# Reading a nanobody interface, edit by edit

A glutamate on a helix stands out in this site, its acidic side chain flanked by a serine and an alanine, with methionines just beyond. It belongs to our target, a TrmB N-terminal domain-containing transcription regulator from a Thermoproteota archaeon, possibly just one domain of that protein.

Target sequence: MPCKRKKKAGNKSEVDEVGMKILKVLAEINAPARCGEIAKKAGIPTCRVTGKLRSLANKGLVDKPEKGKYLISEAGMMLIK

Starting nanobody: QVQLVESGGGLVQAGGSLRLSCAASGFTSNFHEMWWYRQAPGKEREWVAAIGSIGNLAWYADSVKGRFTISRDNAKNTVYLQMNSLKPEDTAVYYCNVRYHPRLYEVEDYWGQGTQVTVSA

A model of the two together, with the target as the first chain:
Amino acid sequence: MPCKRKKKAGNKSEVDEVGMKILKVLAEINAPARCGEIAKKAGIPTCRVTGKLRSLANKGLVDKPEKGKYLISEAGMMLIK
Amino acid sequence: QVQLVESGGGLVQAGGSLRLSCAASGFTSNFHEMWWYRQAPGKEREWVAAIGSIGNLAWYADSVKGRFTISRDNAKNTVYLQMNSLKPEDTAVYYCNVRYHPRLYEVEDYWGQGTQVTVSA
């Protein structure tokens, strides 16, 4: 996966535009979703989605109810409102 | 100190019902999502249902939709899992899990000890 371009965290612990886009896509789906589905709906390469999902999960904004599936958390829903 | 106490498990015949409870204590009143997972012998832990703290948002695994209902009583800081139309395949130890947000961008996971549900044919 050729995802070599990484944005440094400008404001530590804050969510960047890519992270916000992923959260909004997850909120639209509002069900456990795989990285591929998220990437397709967000228009973002899957490898960037996978890396960003890990960051969001560490912040409690995304949950992983099942292996390989992601769901927006309540905190994530509050953040995008 | 956070504590989670599950109760309500037991033995029931297929087609019957059980109501599980998970009482949570030690939280300072911030957001916490409450989750039910289950694990049958020799199988991986499986997600069952989840409920949010501030909305009436609830989510269910496909295998339990229409049969199980998650709810919460915030006055008692307790979540319930109403299990109807039980099948032998529902036999498992059911675990309560709390995702707690003490601060923005922070999350802590807490797990209960589990309660056994056995559904006989």

Every structure here is a prediction, and every verdict on binding is computed rather than measured. Numbering runs sequentially along each chain, without an antibody scheme. Each round edits the template, the best nanobody so far.

## Round 1

What follows from E to D at position 33, S to D at position 53 and V to I at position 107? E33, in CDR1, bonds to the backbone of target E74 despite the nearby negative charges of E74 and D63. S53, in CDR2, also hydrogen-bonds to E74, while V107, in CDR3, rests against target G60.

Result: Predicted binding is much weaker, and no reliable pose emerges. Another acid beside E74 may be repelled, but without a pose this is conjecture.

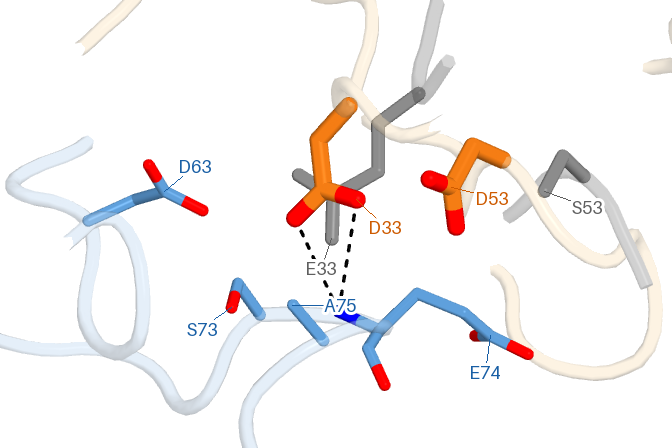
E to D at position 33 and S to D at position 53 near target D63 and E74, with old side chains gray, new ones orange and target residues blue. Dashes in these pictures mark polar contacts in a single prediction; only those that persist from model to model count as bonds in the text.

## Round 2

Would positive charge suit this acidic patch? The CDR1 edits are F to L at position 31, E to R at position 33 and W to K at position 35. F31 touches target M78, E33 holds target E74, and W35 covers target D63 and P65.

Result: The modelled interface deteriorates sharply, again leaving no trustworthy pose. Opposite charge apparently cannot replace the original packing and hydrogen bonding.

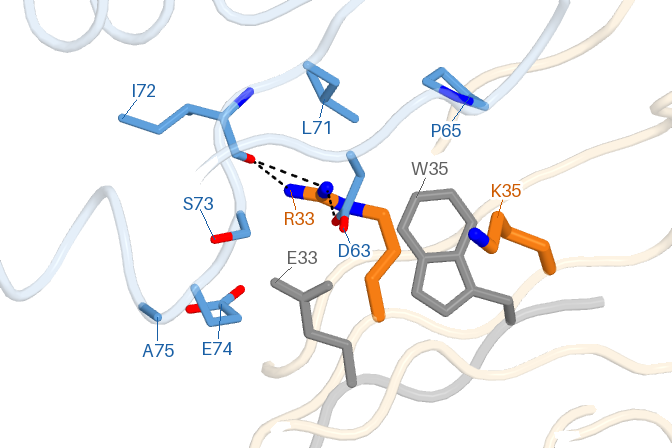
E to R at position 33 and W to K at position 35 near target D63, P65 and E74.

## Round 3

How about W to Y at position 35 and I to Y at position 54? W35 lies against target D63 and P65, whereas I54, in CDR2, only grazes target E74.

Result: Predicted binding is essentially unchanged, and the template stays. The pose shifts, and Y35 trades contact with P65 for a hydrogen bond to D63, perhaps an even exchange. Y54 remains peripheral.

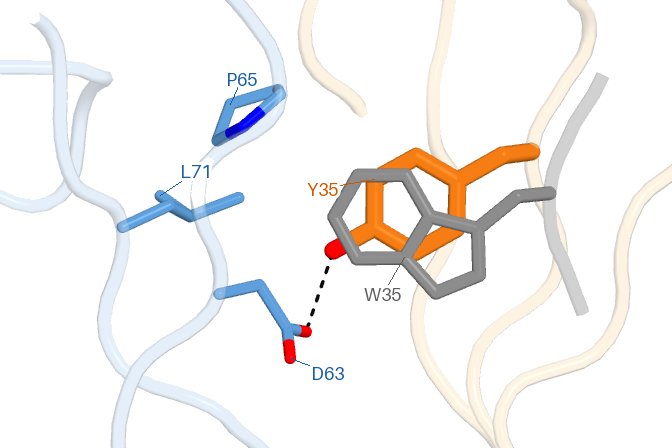
W to Y at position 35 beside target D63, P65 and L71.

## Round 4

What do G to Y at position 52, L to K at position 57 and Y to F at position 105 bring? In CDR2, G52 hardly reaches target E74 and L57 skims target M77. Y105, in CDR3, nestles among target S13, E14, V15, K59 and L61.

Result: The modelled interface improves greatly, and all three edits enter the template. Y52 lies against target S73 and E74 and hydrogen-bonds to the backbone of I72 and S73. K57 bonds to target N30, while F105 keeps most of the old contacts. Filling the space beside glycine plausibly helps, though no edit is isolated.

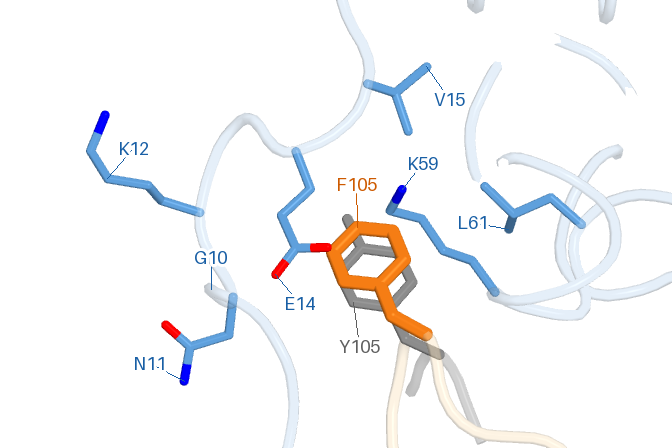
Y to F at position 105 among target E14, V15, K59 and L61.

## Round 5

Where do Y to L at position 52 and S to T at position 53 lead? Y52 bonds to the backbone of target I72 and S73, and S53 to target E74.

Result: This variant is expected to be a weaker binder. T53 preserves the bonds to E74, but L52 offers only packing, so the lost backbone bonds are the likelier cause.

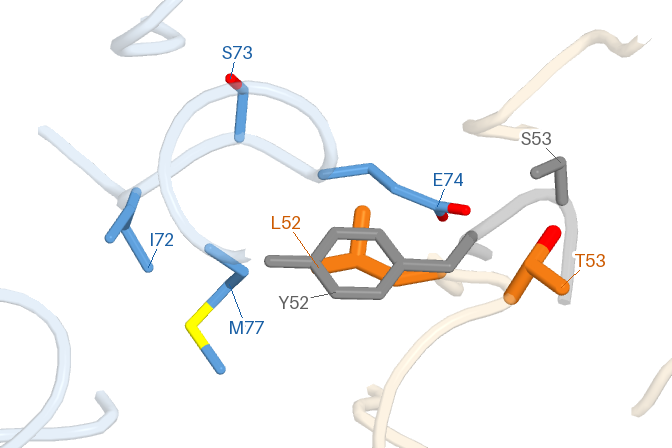
Y to L at position 52 and S to T at position 53 beside target I72, S73 and E74.

## Round 6

What happens in CDR3 with H to S at position 101 and V to N at position 107? H101 bonds to the backbone of target G60 and touches A75. V107 also meets G60.

Result: Predicted binding is weaker. N107 still reaches G60, but S101 scarcely contacts either partner, suggesting that serine is too short.

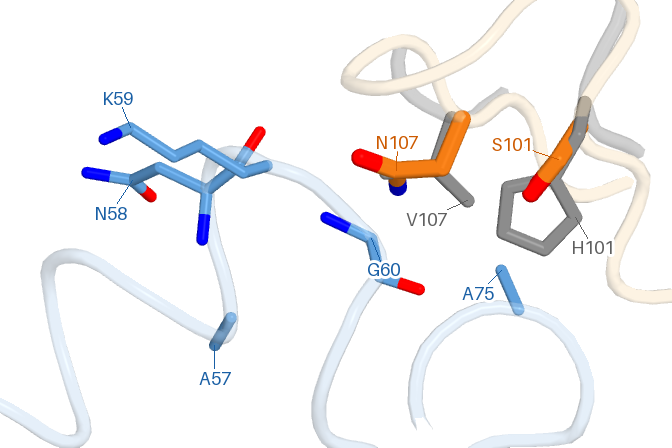
H to S at position 101 and V to N at position 107 near target G60 and A75.

## Round 7

How do Y to N at position 52, H to N at position 101 and V to S at position 107 fare? Y52 engages target I72 to E74, H101 spans target G60 and A75, and V107 adjoins G60.

Result: The modelled interface deteriorates badly. N52 retains only contact with E74, N101 and S107 hardly reach the target, and binder K57 loses its bond to target N30. These smaller side chains probably leave gaps.

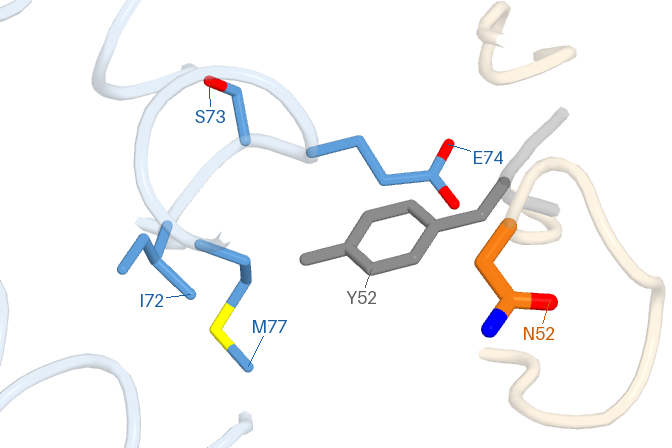
Y to N at position 52 beside target I72, S73, E74 and M77.

## Round 8

What of Y to L at position 52, R to K at position 99 and V to P at position 107? Y52 bonds to the target backbone, R99 in CDR3 forms a salt bridge with target D63, and V107 touches target G60.

Result: A weaker binder is expected. The pose shifts, and P107 adds contact with target K59. However, L52 lacks the backbone bonds, K99 lacks the salt bridge, and K57 releases target N30. Any of these losses could contribute.

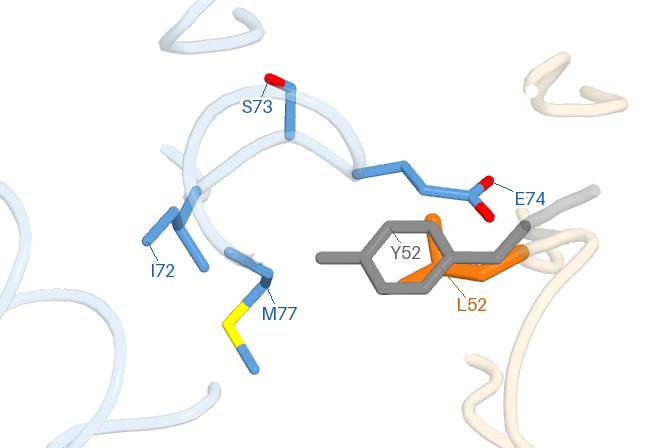
Y to L at position 52 near target S73 and E74.

## Round 9

What comes of F to Q at position 31, E to P at position 33 and Y to F at position 52? F31 now touches target E74, A75 and M78, while E33 and Y52 both bond to the target backbone.

Result: Predicted binding is far weaker. In a shifted pose, Q31 disengages, and P33 and F52 keep some packing but lose their hydrogen bonds. Phenylalanine lacks tyrosine's hydroxyl and proline lacks a backbone NH, which may explain the loss.

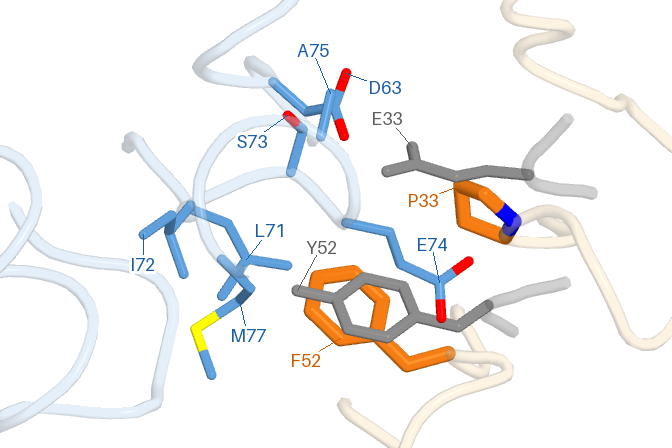
Y to F at position 52 and E to P at position 33 near target D63, S73 and E74.

## Round 10

Do N to D at position 30 and N to G at position 56 matter? Neither binder asparagine, in CDR1 and CDR2 respectively, has a lasting target contact.

Result: The modelled interface holds about level, so the template remains. Both replacements stay clear of the target, and extra contacts elsewhere, including a bond from Y52 to target D63, bring no evident benefit.

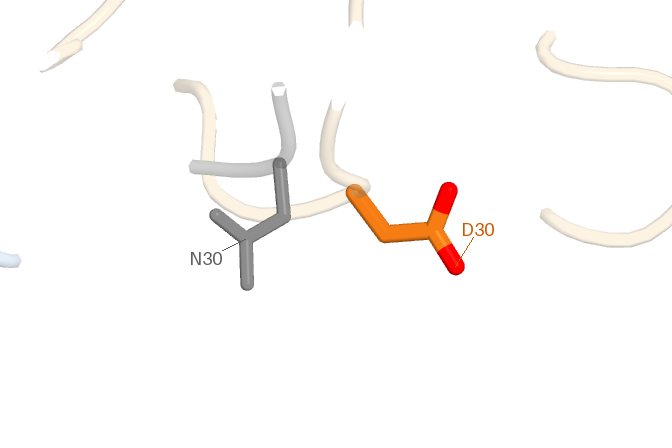
N to D at position 30 of the binder, with no target residue close enough to draw.

## Round 11

How does the complex respond to Y to Q at position 52 and E to Y at position 106? Y52 bonds to target I72 and S73, and E106, in CDR3, touches target K8.

Result: The modelled interface deteriorates. Q52 only leans against E74, and Y106 merely brushes target K59. Polarity alone seems insufficient at position 52, though losing the acid beside K8 may also matter.

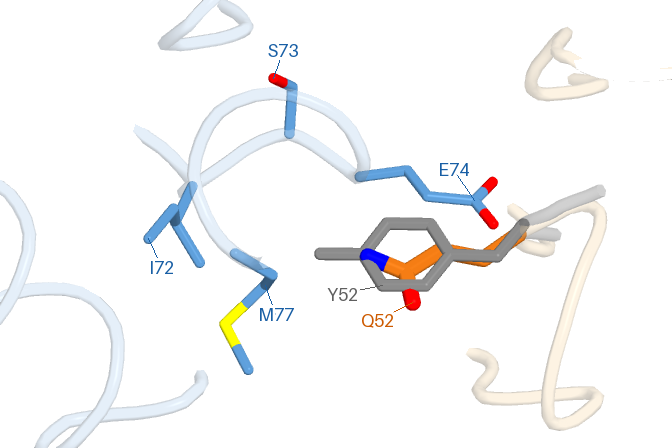
Y to Q at position 52 beside target I72, S73 and E74.

## Round 12

What about F to I at position 31 and H to N at position 32? In CDR1, F31 rests against target E74, A75 and M78, while H32 has no persistent partner.

Result: Predicted binding is stronger, and both edits join the template. I31 loses contact, but N32 hydrogen-bonds to E74. Binder I54 now meets E74 and M78, and Y52 bonds to target D63. The amide of N32 plausibly suits the glutamate, though the pair shares the credit.

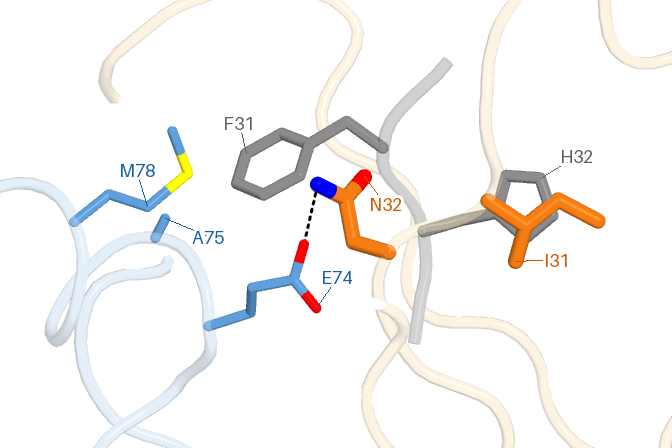
F to I at position 31 and H to N at position 32 near target E74, A75 and M78.

## Round 13

What follows R to P at position 99 and E to L at position 106? R99 makes the salt bridge with target D63, while E106 now only skirts target K59.

Result: We expect a much weaker binder. Neither replacement holds a target contact. Proline removes both charge and packing at D63 and may distort CDR3.

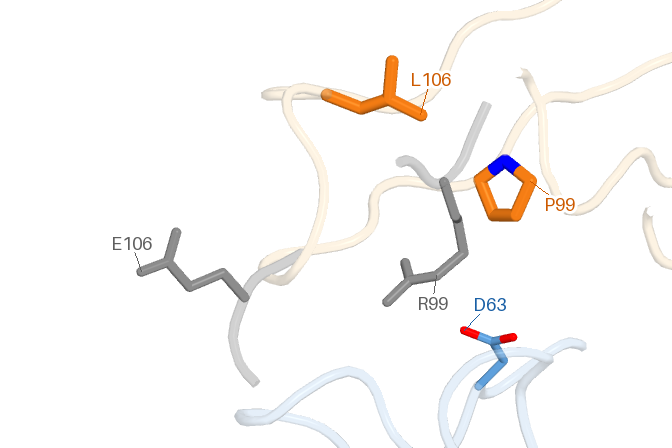
R to P at position 99 and E to L at position 106, with target D63.

## Round 14

Now take I to L at position 31, A to T at position 58 and R to K at position 99: which way does it go? I31 and CDR2's A58 lack steady partners, and R99 pairs with target D63.

Result: Predicted binding is about the same, and the template is kept. L31 reaches target E74 and M78, T58 stays clear, and K99 touches D63 without a salt bridge. Either the bridge is dispensable or new contacts offset its loss.

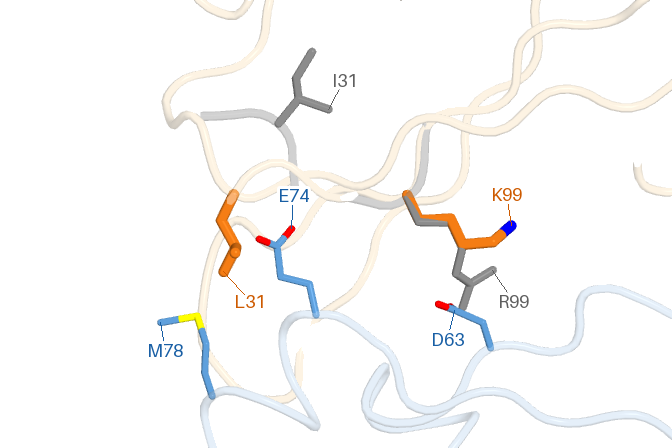
R to K at position 99 and I to L at position 31 near target D63, E74 and M78, with the old binder laid onto the new pose.

## Round 15

What is the effect of W to M at position 35, W to F at position 59 and F to Q at position 105? W35 covers target D63 and P65. W59, in CDR2, bonds to the backbone of target N30 and touches L71. F105 sits among target V15, K59 and L61.

Result: The modelled interface deteriorates severely. M35 loses P65, F59 loses the hydrogen bond, and Q105 retains only L61. Reduced aromatic coverage is a likely cause.

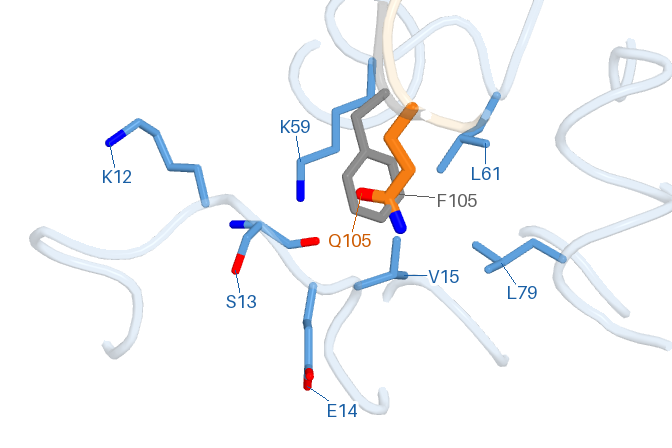
F to Q at position 105 among target V15, K59 and L61.

## Round 16

How do E to N at position 33, W to Y at position 59 and H to L at position 101 play out? E33 bonds to the backbone of target E74, W59 engages target N30 and L71, and H101 touches target G60 and A75.

Result: Predicted binding is far weaker, and the pose shifts. Y59 still bonds to N30, but N33 scarcely reaches the target and L101 loses G60. Those losses seem to outweigh removing E33's like charge beside target D63.

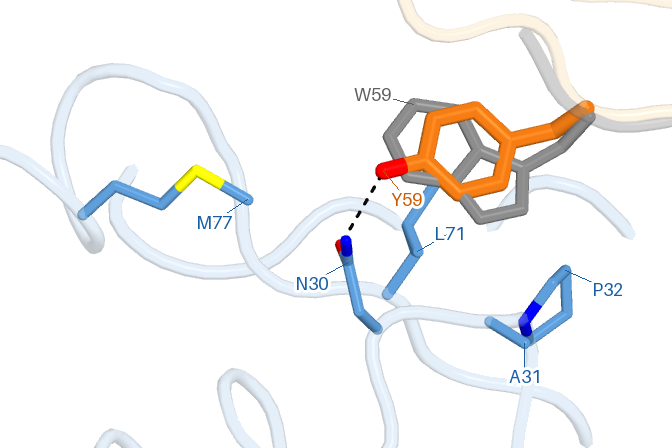
W to Y at position 59 near target N30, A31 and L71, with the old binder laid onto the new pose.

## What this target wants

The best design comes from round 12 and carries I31, N32, Y52, K57 and F105. Its interface is confidently modelled, and it is expected to be a much stronger binder than the start.

Final nanobody: QVQLVESGGGLVQAGGSLRLSCAASGFTSNINEMWWYRQAPGKEREWVAAIYSIGNKAWYADSVKGRFTISRDNAKNTVYLQMNSLKPEDTAVYYCNVRYHPRLFEVEDYWGQGTQVTVSA

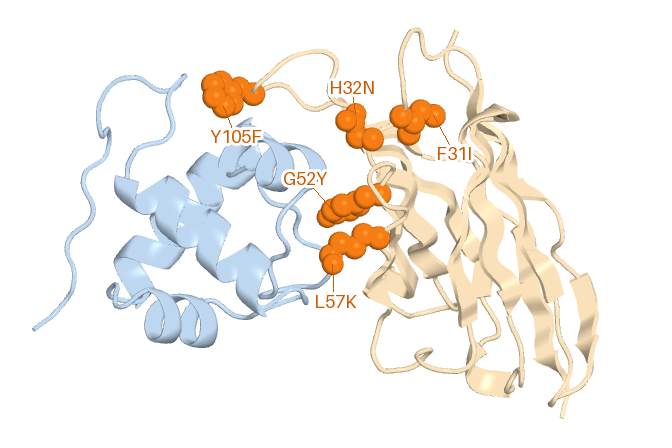
The whole final complex, with the target pale blue, the binder pale orange and side chains that differ from the start as orange spheres.

The predictions favor surrounding target E74 with hydrogen-bonding partners: binder N32, S53 and the backbone of I54. They favor tyrosine at position 52, combining packing with bonds to target I72 and D63, and they retain E33 despite its acidic neighbors.

Around this center, they favor aromatic coverage: W35 or tyrosine at target D63, framework W47 against target P32, P65 and E66, W59 at target L71, and F105 among target V15, K59 and L61. Binder K57 supplies a bond to target N30, a long basic residue at position 99 meets D63, and H101 and V107 cover target G60.

The predictions discourage replacing E33, Y52 or H101, shrinking the aromatics, adding an acid at position 53, or placing proline at position 99. Because the edits come in groups, these preferences remain inferences.